Student: The target is a bacterial glutaredoxin family protein: MKSKVTIYSRHGCHLCDVMKDQVVQIQSDLQFTIEIIYIDKNIELEEKYGEQVPVIMIDGDIHDFFKLNETRFRKALTS

The starting antibody Fv, numbered sequentially along each chain, is: VH: QVQLQQPGAELVKPGASVKLSCKASGYNFTVSYMHWVKQRPGHGLEWIGEIMILKGFTNYNEKIQKKATLTADKSSSTAFMQLSSLTSEDSAVYYCAREPREAGLDVWGAGTTVTVSS VL: DILLTQSPAILSVSPGERVSFSCRASQSVSIDLHWYQQRTNGSPRLLIKYANKLQSGIPSRFSGSGSGTDFTLSINSVESEDIANYYCQQDKSDVYTFGSGTKLEIK

Predicted starting complex, target first:
Amino acid sequence: MKSKVTIYSRHGCHLCDVMKDQVVQIQSDLQFTIEIIYIDKNIELEEKYGEQVPVIMIDGDIHDFFKLNETRFRKALTS
Amino acid sequence: QVQLQQPGAELVKPGASVKLSCKASGYNFTVSYMHWVKQRPGHGLEWIGEIMILKGFTNYNEKIQKKATLTADKSSSTAFMQLSSLTSEDSAVYYCAREPREAGLDVWGAGTTVTVSS
Amino acid sequence: DILLTQSPAILSVSPGERVSFSCRASQSVSIDLHWYQQRTNGSPRLLIKYANKLQSGIPSRFSGSGSGTDFTLSINSVESEDIANYYCQQDKSDVYTFGSGTKLEIK
């Protein structure tokens, strides 16, 4: 089964855009699904992730936040 | 209010190891990265590496012979850097610096001066 | 690794002059370029992040510009307290790098 990658994001967020672009590029050579969840105007998500975004999860577990280390990310998806 | 506290000096012998501390206060320690930066006398700033405090994941400057091991203790809000097999080339000021969500190394410790002398 | 080249190594100016510091990257870092001040015997201090975002508590005489590979830090009217070394730093790559620095002196 393919891994599910989730990015918690906010509109107008430079680091969020960088992380999304990185993940899309990596998806060209690794198999996984991407779900992007915007926390804008969602009180519960803002309380949970507002100081952490961008947050990237692999199969529901936090993997990285603020930025994405590509080597670590590829290793997690291929192990 | 946000502060990183480092001891001022460490005097060590060649071949020994030293563990440098960086105590954080005034912010959520676990939602951050801690960076370590070396500065030899008369030289610029050299990035050593970082630790993602929440997970303990590390990333080191691979272009430099690895001498550092980065760790953190969440319960005491303290980051550590152990330097091993010290030589005179390791005599320097070592800074810790915080990376927040908004990027940029926005808070720095005062630095620890490590002197390696025979 | 992304090499950051700062020029010149030393800038000598009179008080009140405008001064500009150059930082050139060996490859594009987009806007992921930050500027630091380090006074003698002091720690580095973040001045500007993302090329042009002036940090809280930094005097408005400091400004930054650029994107990609060419970046500039400017002081529009130098004051004596600005005597320091200035460093650029990139975090576009997983391996962070600093420029070699430019020292600002008063003639």

All structures and binding effects here are computed, not measured.

What happens with heavy-chain S32→P + K55→S?

Tutor: S32 in CDR-H1 grazes target F65 and F66; K55 in CDR-H2 hydrogen-bonds to the target's I62 backbone. The variant comes out far behind the start in the prediction. It has no reliable pose, so contacts cannot explain why.

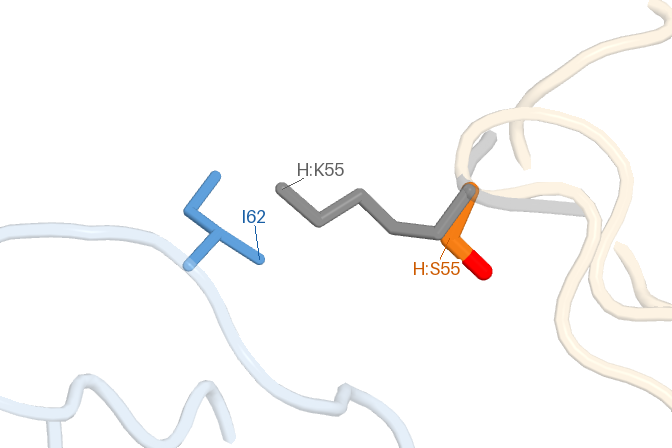
Heavy-chain K55→S overlaid on the earlier pose by target I62, with the old side chain gray, the new orange and the target blue. Dashes in these pictures mark polar contacts in a single prediction; the text counts only contacts that most of the models share.

Student: And heavy-chain A103→L + light-chain Q55→E?

Tutor: A103 in CDR-H3 brushes target L15; Q55 in CDR-L2 has no lasting contact. This comes out ahead and becomes the current lead. Leucine packs against target L15 and F66 while the glutamate stays unengaged, suggesting a gain from hydrophobic burial, though neither mutation is isolated.

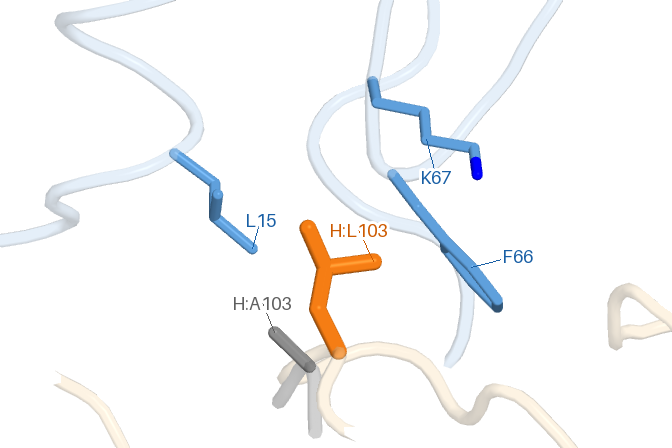
Heavy-chain A103→L with target L15, F66 and K67.

Student: What about heavy-chain L54→M + E102→F?

Tutor: L54 in CDR-H2 rests against target I62 and F65; E102 in CDR-H3 skims target L15. The prediction puts this far behind the current lead, with no dependable pose to interpret.

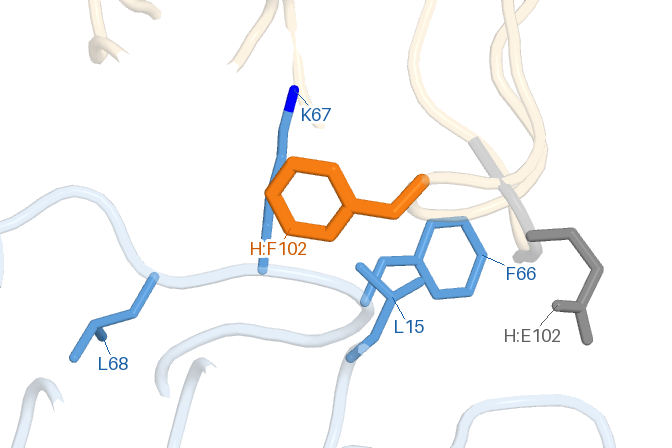
Heavy-chain E102→F overlaid on the earlier pose, with target L15, F66, K67 and L68.

Student: Heavy-chain L54→P + L103→G?

Tutor: These leucines cover target I62 and F65, and target L15 and F66, respectively. The variant comes out far behind. Proline keeps only F65 and glycine holds nothing, so thinning both hydrophobic patches probably hurts.

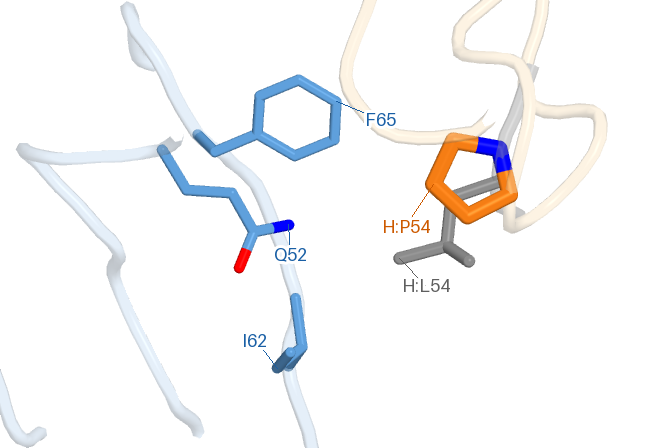
Heavy-chain L54→P with target Q52, I62 and F65.

Student: How does heavy-chain K55→L + R101→S fare?

Tutor: K55 bonds to the target's I62 backbone. R101 in CDR-H3 lies against target E51, Q52, V53 and F66, near the similarly charged R10. The result is level. Leucine meets target H63, and serine retains only F66. Relieved repulsion may offset the lost contacts.

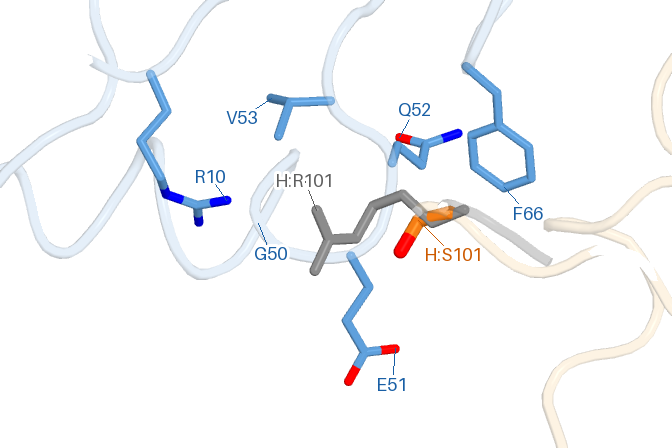
Heavy-chain R101→S with target R10, G50, E51, Q52, V53 and F66.

Student: And heavy-chain F57→Y + R101→L?

Tutor: F57 in CDR-H2 leans on target H63 and R72; R101 spans target E51 to V53, plus F66. This draws even in the prediction. Both replacements preserve that packing, and removing the charge near target R10 brings no evident gain.

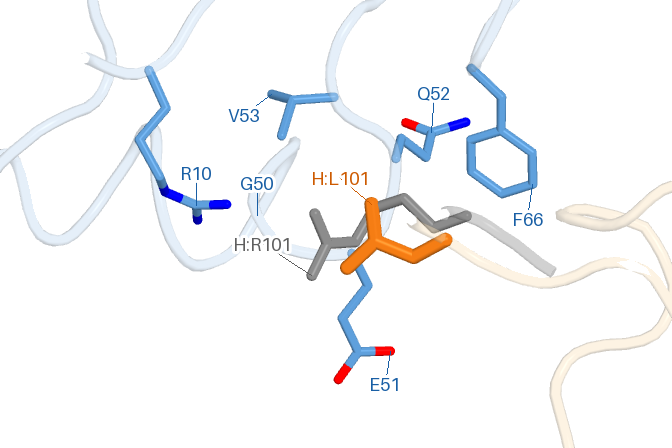
Heavy-chain R101→L with target R10, G50, E51, Q52, V53 and F66.

Student: What of heavy-chain E99→A + P100→Y?

Tutor: In CDR-H3, E99 forms a salt bridge with target K67, and P100 grazes target F66. The pair comes out ahead and becomes the current lead. That bridge disappears, but tyrosine hydrogen-bonds to target E51. Heavy-chain R101 also bridges to E51 and escapes target R10, while heavy-chain L103 reaches K67. Together these apparently outweigh the loss.

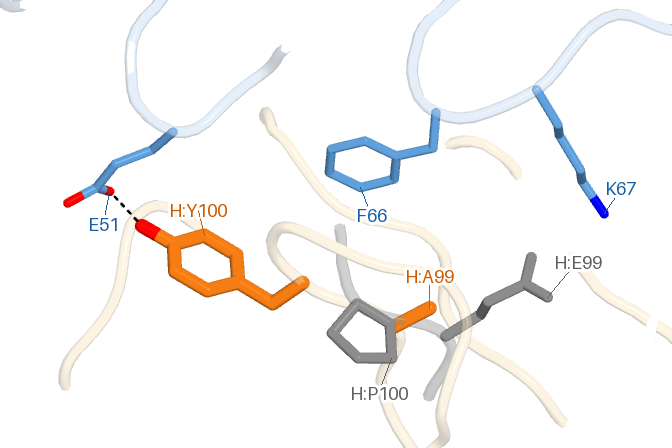
Heavy-chain E99→A + P100→Y with target E51, F66 and K67.

Student: Heavy-chain T30→F + L103→Y?

Tutor: T30 in CDR-H1 brushes target F65; L103 now nestles against target L15 and K67. The variant lands behind in the prediction. Phenylalanine adds little and tyrosine makes no stable contact, perhaps because its ring fits poorly in leucine's space.

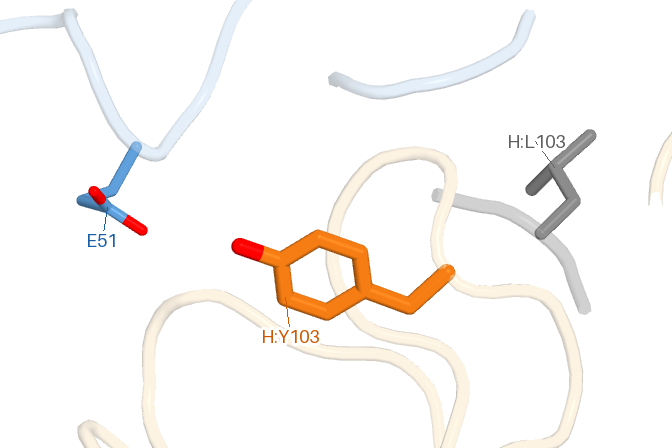
Heavy-chain L103→Y with target E51, the old binder overlaid on the new pose.

Student: What about heavy-chain E50→R + E102→W?

Tutor: E50 in CDR-H2 salt-bridges to target K67; E102 skims target L15 and F66. This comes out far behind. Tryptophan reaches target C13, but arginine finds no partner. K67 switches to light-chain D91, leaving heavy-chain Y33 and light-chain Y96, and heavy-chain Y100 loses its bond to target E51. Reversing the charge beside K67 plausibly disrupts this network.

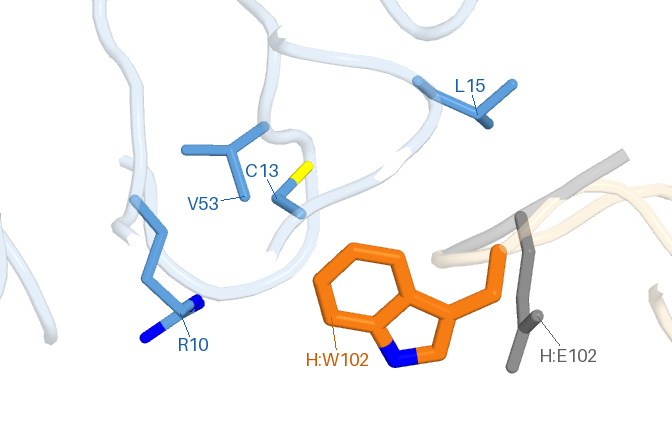
Heavy-chain E102→W with target R10, C13, L15 and V53.

Student: And light-chain D32→Y + D94→N?

Tutor: D32 in CDR-L1 hydrogen-bonds to target H14, and D94 in CDR-L3 to target N69. The prediction places this behind. Tyrosine keeps the H14 bond and packs against target H14, L15 and V18, but asparagine only grazes N69, and heavy-chain K55 loses its backbone bond. The lost hydrogen bonds may outweigh the added packing.

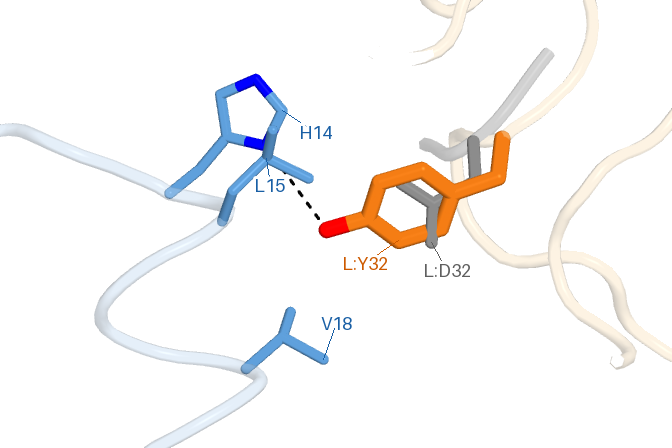
Light-chain D32→Y with target H14, L15 and V18.

Student: Heavy-chain Y33→F + F57→I?

Tutor: Y33 in CDR-H1 hydrogen-bonds to target D64 and the F65 backbone, and lies against F65, F66 and K67. F57 covers target H63 and R72. The variant comes out far behind. Without the hydroxyl, both bonds vanish, along with the K67 contact. Isoleucine misses H63, and heavy-chain T58 loses its backbone bond to R72. Either mutation could be responsible.

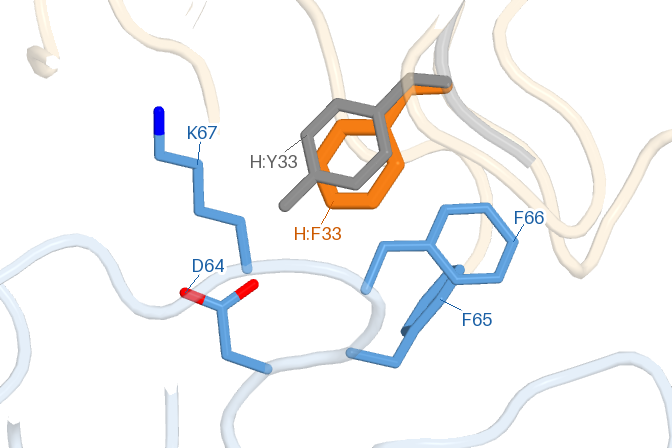
Heavy-chain Y33→F with target D64, F65, F66 and K67.

Student: How about heavy-chain N59→E + E102→Y?

Tutor: N59 in CDR-H2 has no persistent contact; E102 brushes target L15 and F66. The outcome is level. Glutamate hydrogen-bonds to target N69, while tyrosine only skims L15. An aromatic at heavy-chain 102 therefore seems tolerable, at least in this pairing.

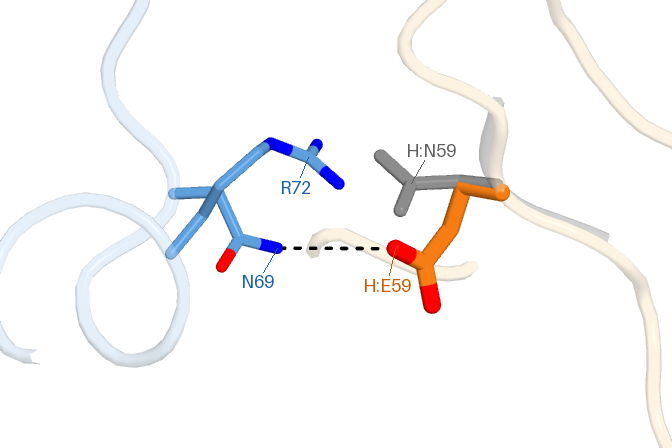
Heavy-chain N59→E with target N69 and R72.

Student: Heavy-chain K55→F + Y100→K?

Tutor: K55 bonds to the target's I62 backbone, and Y100 to target E51. This falls far behind in the prediction. Phenylalanine rests against I62, lysine merely grazes target F66, and heavy-chain M52 and F57 lose contact with target D64 and H63, respectively. Since an earlier variant stays level without K55, losing Y100 or accommodating phenylalanine is the likelier cost.

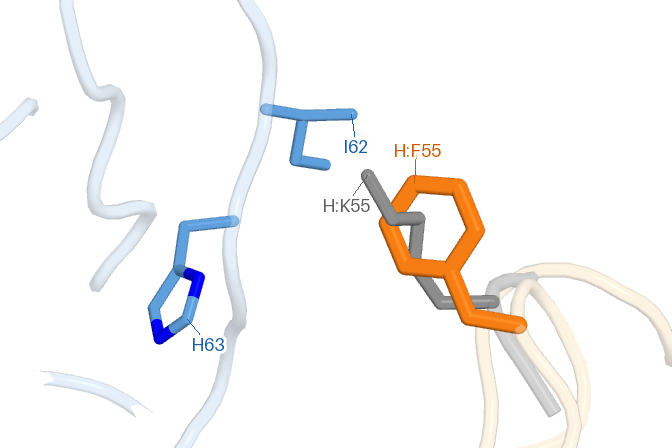
Heavy-chain K55→F with target I62 and H63.

Student: What about heavy-chain N59→D + light-chain Y96→P?

Tutor: N59 is unengaged, while Y96 in CDR-L3 hydrogen-bonds to target K67. They come out even with the current lead. Aspartate bonds to target N69 and salt-bridges to target R72, but proline holds nothing and heavy-chain T58 loses its R72 bond. Gains and losses may cancel.

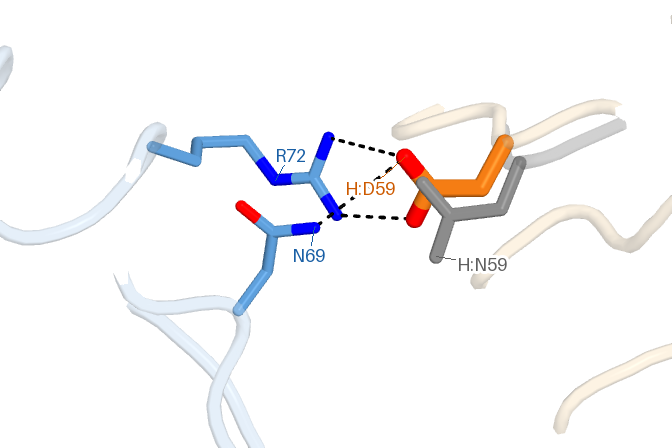
Heavy-chain N59→D with target N69 and R72.

Student: And heavy-chain L103→I + light-chain D94→S?

Tutor: L103 sits against target L15 and K67; D94 bonds to target N69. The variant comes out behind. Isoleucine loses the packing, and serine only brushes N69. Isoleucine's earlier branching may fit poorly, though the lost bond could matter too.

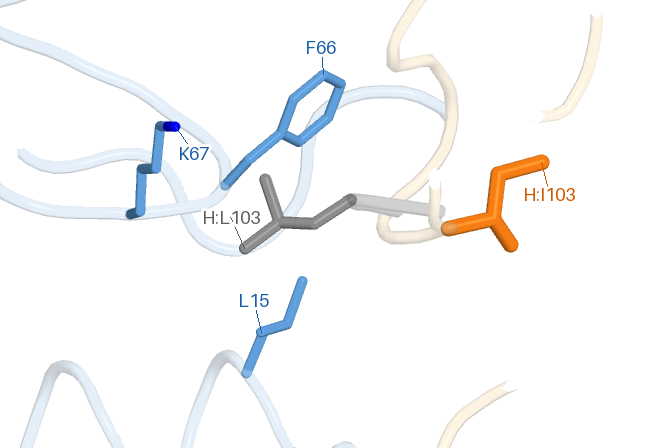
Heavy-chain L103→I with target L15, F66 and K67.

Student: Heavy-chain L54→W + F57→L?

Tutor: L54 contacts target I62 and F65; F57 contacts target H63 and R72. The prediction puts this far behind. Tryptophan keeps both partners, while leucine loses H63. Crowding or the missing ring at heavy-chain 57 may contribute, but the contacts hardly explain so large a drop.

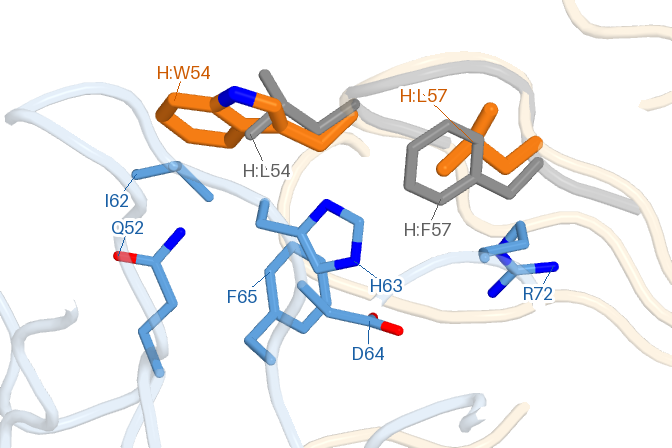
Heavy-chain L54→W + F57→L with target Q52, I62, H63, D64, F65 and R72.

Student: Which design is best overall?

Tutor: The one carrying heavy-chain E99→A + P100→Y + A103→L and light-chain Q55→E. It comes out far ahead of the start, with a confidently predicted interface: VH: QVQLQQPGAELVKPGASVKLSCKASGYNFTVSYMHWVKQRPGHGLEWIGEIMILKGFTNYNEKIQKKATLTADKSSSTAFMQLSSLTSEDSAVYYCARAYRELGLDVWGAGTTVTVSS VL: DILLTQSPAILSVSPGERVSFSCRASQSVSIDLHWYQQRTNGSPRLLIKYANKLESGIPSRFSGSGSGTDFTLSINSVESEDIANYYCQQDKSDVYTFGSGTKLEIK

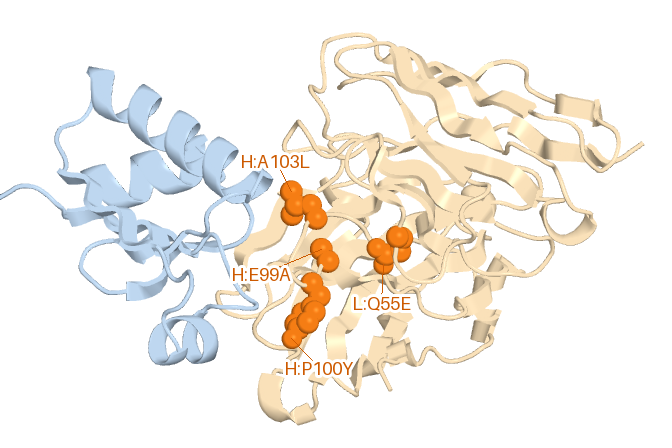
The final complex, with the target pale blue, the binder pale orange and mutated side chains as orange spheres.

Student: What does this target want from a binder?

Tutor: The predictions favor covering the target's I62 to K67 stretch with heavy-chain Y33, hydroxyl included, M52 and L54, plus an aromatic at heavy-chain 57 against target H63 and R72. They favor acidic heavy-chain E50 beside target K67, heavy-chain Y100 and R101 at target E51 alongside a small A99, and heavy-chain L103 against target L15. Light-chain I31, D32 and Y50 hold target H14, and light-chain D94 bonds to target N69.

Because mutations come in pairs, individual roles remain inferences. Still, the predictions argue against replacing either heavy-chain leucine, at 54 or 103, removing the ring at heavy-chain 57, putting a positive charge at heavy-chain 50, or giving up the hydrogen bonds of heavy-chain Y33 and Y100 or light-chain D94.